Side-chain edits in a minibinder for a Kingella Knr4/Smi1-like protein

The target is a Knr4/Smi1-like domain-containing protein from Kingella.

Target sequence: MNNLPQIYCGYPVPADYRAFAQSLAAERRYDYPLHGTTFDLSLLPAAELVQIYLGKLPRYAFLQTVDFFKPLEFDCDSPKLGEEEVRHGLVIGSGNEGDLFINVHDGSVWIMYSDLFFERIANSFAALSAKMVLSFDFADWRDDAPQ

Starting minibinder: LSEETKGMSFEELKKEYSPEEALKIFKKNFMEAFEEYYEKRLAKAGGKAEEVKKKHKKKREQVLEGFPDKLEEIRNQ

Predicted starting complex, target first:
Amino acid sequence: MNNLPQIYCGYPVPADYRAFAQSLAAERRYDYPLHGTTFDLSLLPAAELVQIYLGKLPRYAFLQTVDFFKPLEFDCDSPKLGEEEVRHGLVIGSGNEGDLFINVHDGSVWIMYSDLFFERIANSFAALSAKMVLSFDFADWRDDAPQ
Amino acid sequence: LSEETKGMSFEELKKEYSPEEALKIFKKNFMEAFEEYYEKRLAKAGGKAEEVKKKHKKKREQVLEGFPDKLEEIRNQ
């Protein structure tokens, strides 16, 4: 079994997120209510993150994007997001057509959009998890899941 | 280029293409998504449309300055 690190970029990976991601057999999709609408979240299992993407962002590679574009002013509403917080972002999946990541400096959950706008969607993974509602579990689709 | 490369990272593209071709594909796909999402944001901006345009112009300039530097880095490897 592939395990996520306990420390990422010198900061603790939130223990509840780490346990959650390590418990997944496959990608899961969730409905997440925010701002009077519903965000479609996709959370990846630790095995996929470790194998392909740990230390690199999935599609639209978050760290690669930051390394490509110097200087980069990070466009976000509030609260503001610092350069090191962006560079240290731990990608956990996708959401609302953007890259979903944890700011490991404070545990908050963000989306980076394709136009380089950043939106905080939860204060912690626990807060995210408390509101998200499972919409699809790919493990239920596979041969090794009860059908 | 085909739709199957859309959304691939530069590192993923380098598994199938030379570094220089991977950069060209990545730049094209990134800029397309970048401008497409900007248009969605602009369409919803209402009274903030001029602020959204101003921020995007600045972001676009910064983004485009990065690609020539990356290309030279690849050619010097």

All structures and binding effects described here are computational predictions, with no experimental measurement behind them.

The first variant makes the binder edits A33S and F34M and is predicted to diminish binding sharply. In the parent, the best design at any given point, these helix 2 residues rest on the target: A33 on Y60, and F34 on D115 and L116. The variant has no reliable placement, so its contacts are unknown. Flexible methionine may be a poor substitute for a flat ring, but the serine could also be responsible.

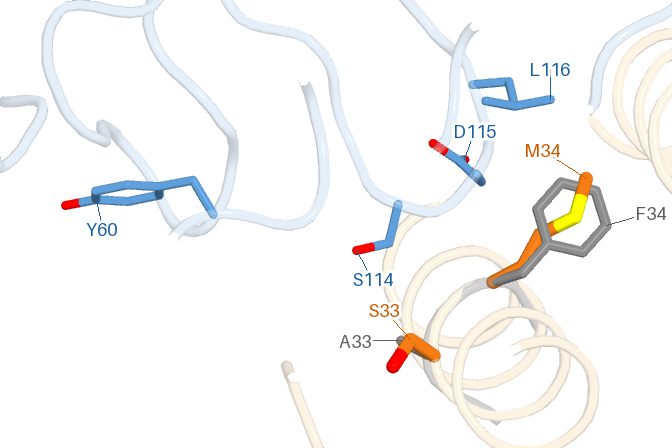
F34M and A33S near target Y60, D115 and L116, with old side chains gray, new ones orange and target residues blue. In every panel, a dashed line is a polar contact in that particular model; some don't hold up in repeat predictions, and the text doesn't count them.

E11R with K59A is also predicted to diminish binding greatly. K59, on helix 3, lies against target D75 and L116, forms a salt bridge with D75 and hydrogen-bonds to the backbone of D115. Alanine only grazes D115. On helix 1, position 11 trades contact with target Q64 for a faint touch on G55. Losing a lysine that serves both charged and nonpolar partners is the likelier cause.

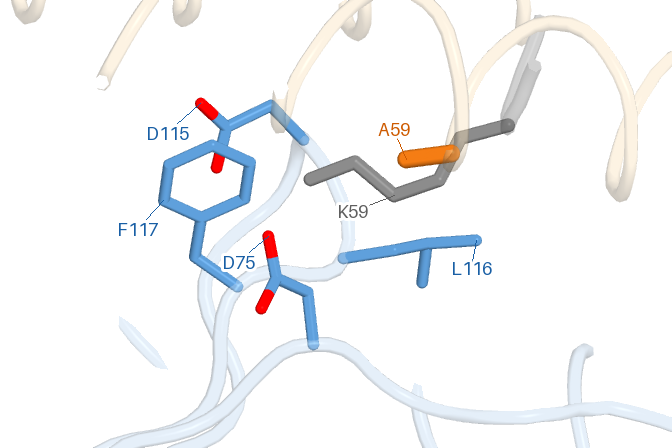
K59A beside target D75, D115, L116 and F117.

Combining K59Y and Q62V is predicted to diminish binding. The tyrosine lies against target F74, D75, L116 and F117 and hydrogen-bonds to the D75 backbone, while valine settles on target F69, which Q62 only brushed. However, the salt bridge is gone, and binder L23 and F30 lose hold of target F68 and L116, respectively. A broader contact surface may not make up for the missing charge.

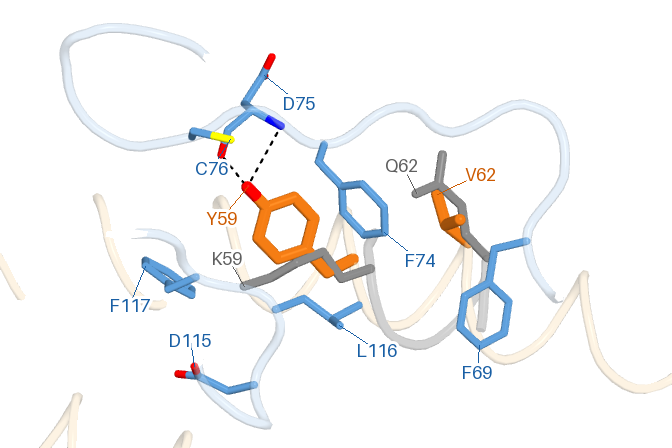
K59Y and Q62V with target F69, F74, D75, L116 and F117.

With K59F and Q62M, the variant is predicted to diminish binding severely, and no dependable complex emerges. Phenylalanine can supply neither the charge nor the side-chain hydrogen bonding of lysine, which plausibly matters beside target D75 and D115. The methionine's own effect cannot be separated out.

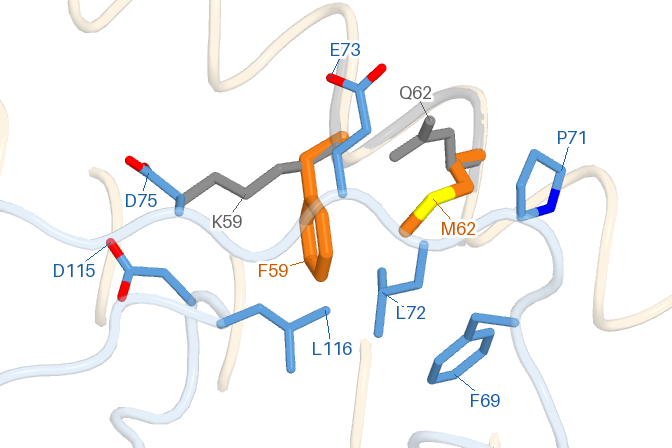
K59F and Q62M laid onto the parent's pose, near target F69, E73, D75 and D115.

The pair F26V and Y37M is predicted to boost binding and becomes the new parent. Both helix 2 positions keep their target partners: valine still meets F68, and methionine takes over the tyrosine's place on Y113, S114 and D115. Binder A33 gains a backbone hydrogen bond to target S114. Slimmer side chains may let the helix sit closer, though either edit could account for that.

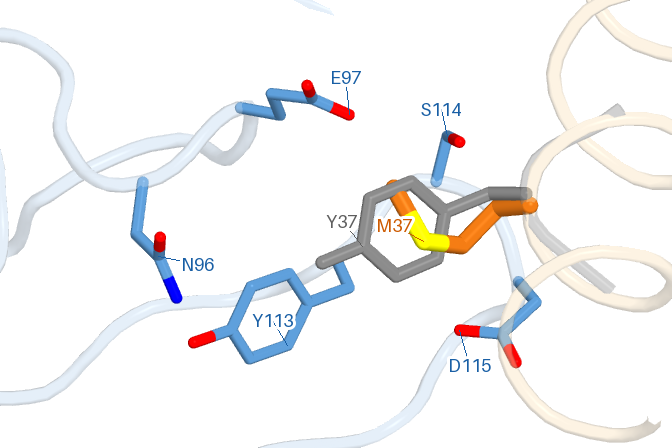
Y37M against target Y113, S114 and D115.

A steep drop follows L23F and K40L, which are predicted to diminish binding. Phenylalanine contacts target F68 just as leucine did, but L40 gives up the salt bridge to target E97 and finds no lasting partner. Binder F34 also slips from target L116, and M37 from S114. The lost charge pair or the bulkier ring may have unsettled helix 2.

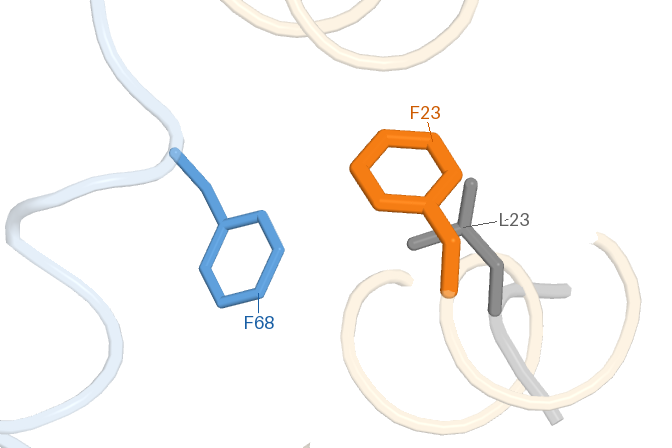
L23F next to target F68.

I25E and M37R together are predicted to diminish binding. Position 25 has no stable contact in either form. Arginine retains the methionine's contacts with target Y113, S114 and D115 and adds a salt bridge to E97, so the contacts do not explain the decline. Burying some of arginine's charge, or losing the isoleucine's support within the binder, could carry a hidden cost.

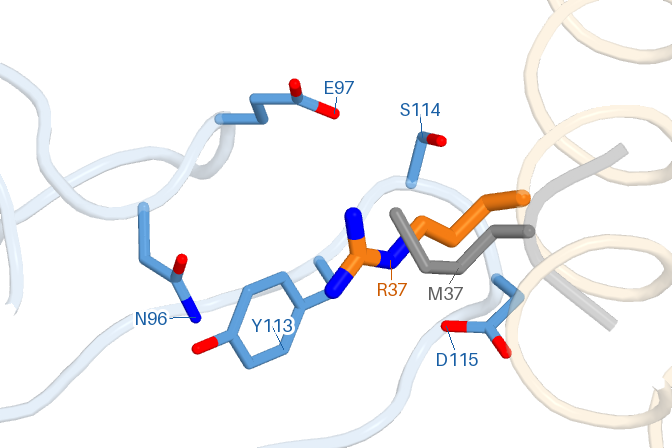
M37R near target E97, Y113, S114 and D115.

The variant with A33N and V63I is likewise predicted to diminish binding. Asparagine maintains a hydrogen bond to target S114, and isoleucine presses on target F69 and L116, which valine hardly reached. Meanwhile binder V26 leaves target F68, F34 leaves L116, and K59 loses its bridge to D75. The larger side chains may gain locally while displacing their neighbors.

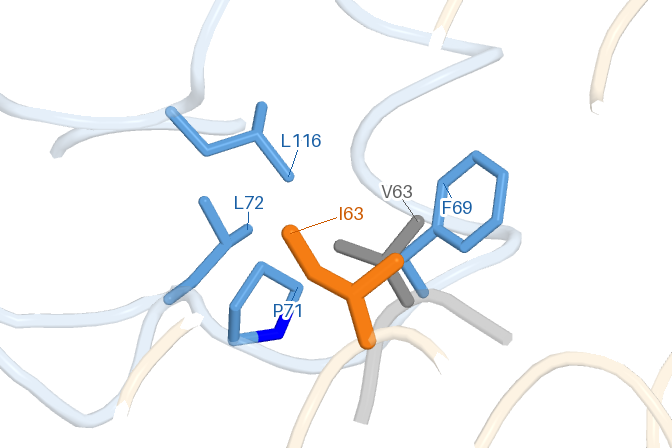
V63I among target F69, P71, L72 and L116.

A33T paired with F67I is predicted to diminish binding substantially. Threonine preserves the backbone hydrogen bond to target S114 and adds side-chain contact there. On helix 3, F67 rested on target F69, whereas isoleucine makes no persistent contact. Lost aromatic packing is a reasonable explanation, although both new residues are also beta-branched and less suited to helices than those they replace.

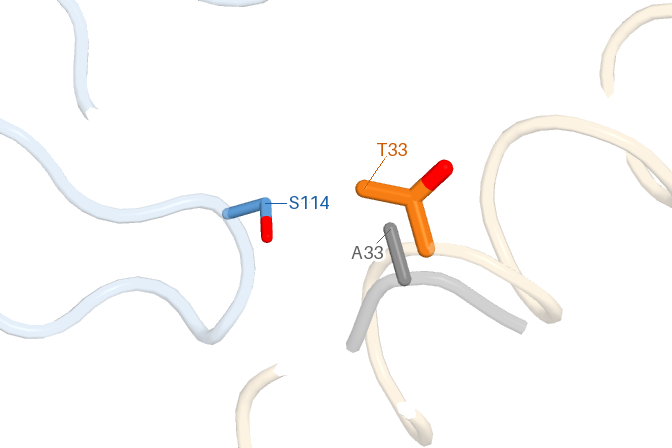
A33T beside target S114.

For A33M and F67W, predicted binding is essentially unchanged, and the parent stays. Methionine lies against target S114 with the backbone hydrogen bond intact. The binder shifts: tryptophan meets target F68 instead of F69, F30 moves from target F69 and L116 to F68, and K70 forms a salt bridge with target D67. Gains and losses seem to cancel, and position 33 evidently has room for a longer residue in this pose.

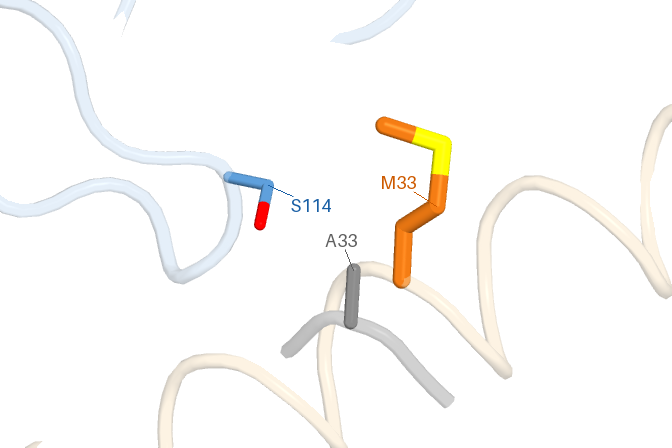
A33M beside target S114.

M37Q and E65K are predicted to boost binding, and both are carried forward. Glutamine keeps the contacts with target Y113, S114 and D115 and adds a hydrogen bond to E97, so a neutral amide appears to suit this polar patch. Binder K59 gains a bridge to target D115, although K40 loses its bridge to E97 and A33 its bond to S114. Position 65 makes no regular contact before or after, but its reversed charge might help near an acidic surface.

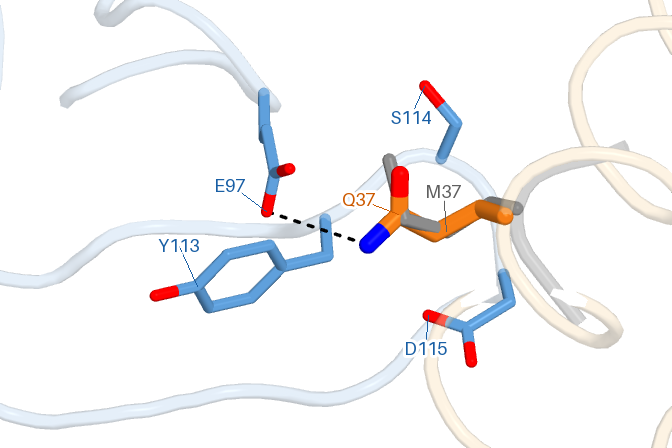
M37Q with target E97, Y113, S114 and D115.

Introducing V26A and F67I is predicted to diminish binding. V26 only skimmed target Q64 and F68, and alanine falls out of contact. The larger loss is at position 67, where the ring spanned target F68 and F69 and isoleucine again holds neither. Binder Q37 also loses its bond to target E97, while K40 regains its bridge there. A second decline with F67I strengthens the case for an aromatic residue.

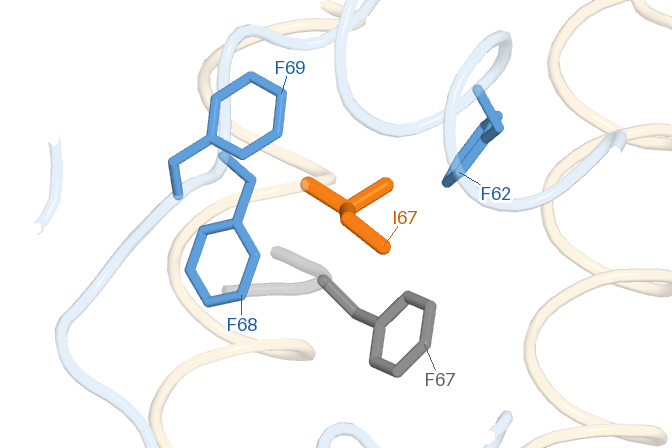
F67I near target F62, F68 and F69.

E12I with K70G is predicted to diminish binding as well. E12 had no stable partner, and isoleucine merely brushes target G55. K70 paired its charge with target D67 and also lay against F68, and glycine does neither. Binder S9 and E11 lose their contacts with target P58 too. Removing the lysine probably costs direct interactions, and glycine may loosen helix 3.

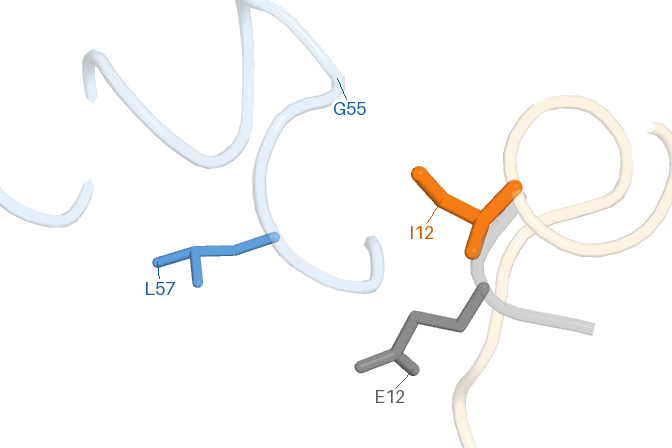
E12I near target G55 and L57.

When E12I accompanies F34L, the variant is predicted to diminish binding heavily. This time I12 reaches target P58. Leucine at 34 keeps contact with target D115 but loses L116, and nearby binder Q37 lets go of target E97 and S114. Leucine is hydrophobic but may lack the reach and flat face needed here, though the isoleucine could share the blame.

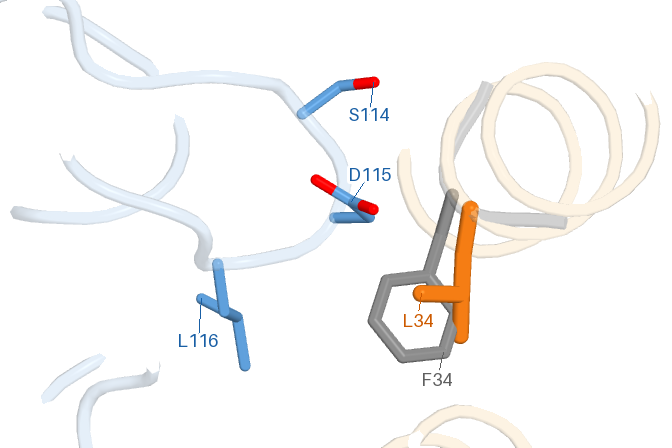
F34L with target S114, D115 and L116.

E61A and Q62M are predicted to boost binding, and this variant becomes the parent. Position 61 stays clear of the target, though alanine favors helices and removes a negative charge. Where Q62 lightly touched the target loop, methionine lies against F69, L72 and E73, plausibly adding nonpolar packing. Binder K40 regains its bridge to target E97 as Q37 loses its hydrogen bond, and K55 loses its bridge to D75. This result suggests that K59F was the main liability in the earlier Q62M variant.

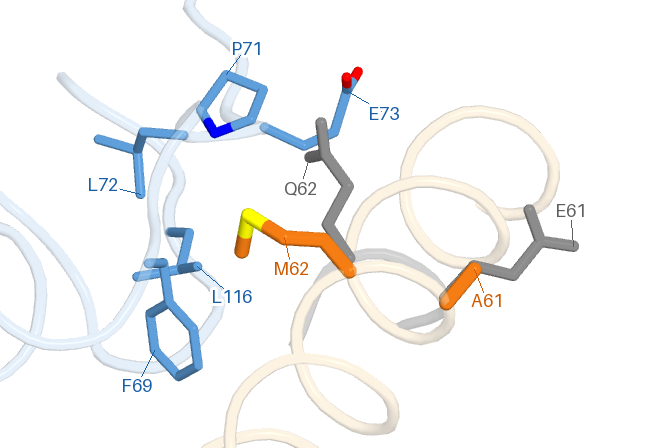
Q62M and E61A with target F69, P71, L72 and E73.

F34E with R41A is predicted to diminish binding drastically, leaving no trustworthy pose. In the parent, F34 covers target D115 and L116, while R41 forms a salt bridge with D115 and lies on F117. The edits would put a negative charge beside that aspartate and remove its positive partner, and either change could be disruptive.

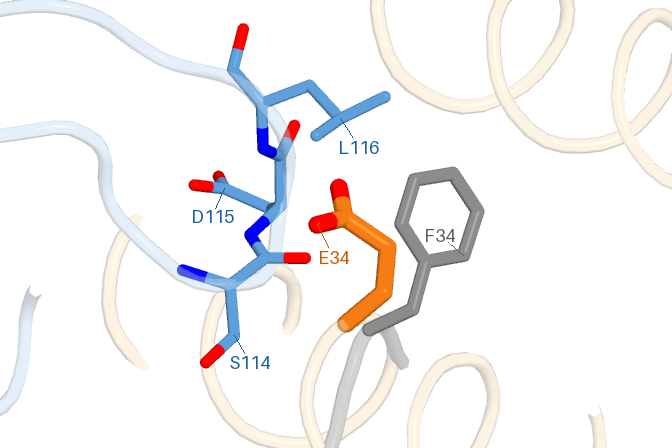
F34E laid onto the parent's pose, near target S114, D115 and L116.

The best design overall carries F26V, Y37Q, E61A, Q62M and E65K. It has a confidently modelled interface and is predicted to bind far better than the starting minibinder.

Final minibinder: LSEETKGMSFEELKKEYSPEEALKIVKKNFMEAFEEQYEKRLAKAGGKAEEVKKKHKKKRAMVLKGFPDKLEEIRNQ

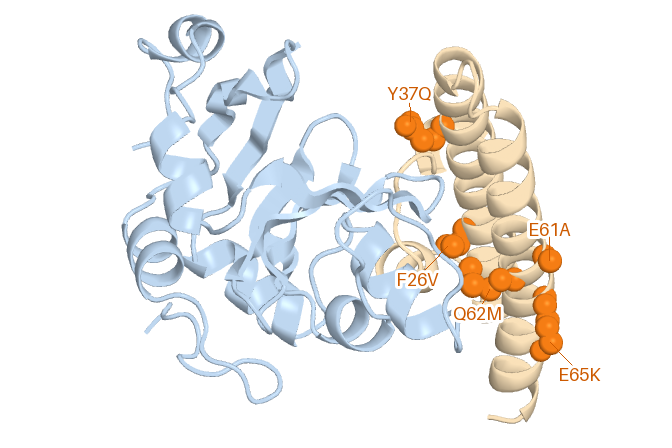
The final complex, with the target pale blue, the binder pale orange and side chains that differ from the start as orange spheres.

Because edits came in pairs, the lessons for single positions are inferences. The predictions favor nonpolar cover for target F68, F69 and L116, supplied by binder F10, L23, F30, F34, M62, V63 and F67. They favor phenylalanine at 34, an aromatic ring at 67, and methionine at 62 against the target loop.

Around that core, the predictions favor positive side chains facing the target's acids: K59 at D75, R41 at D115, K40 at E97 and K70 at D67. Position 37 does best with a flexible, uncharged residue such as glutamine, along target Y113 to D115. Changes to avoid include replacing K59 or F34, stripping the other charge pairs, putting isoleucine at 67, and adding local contacts at the expense of those that neighboring residues already make.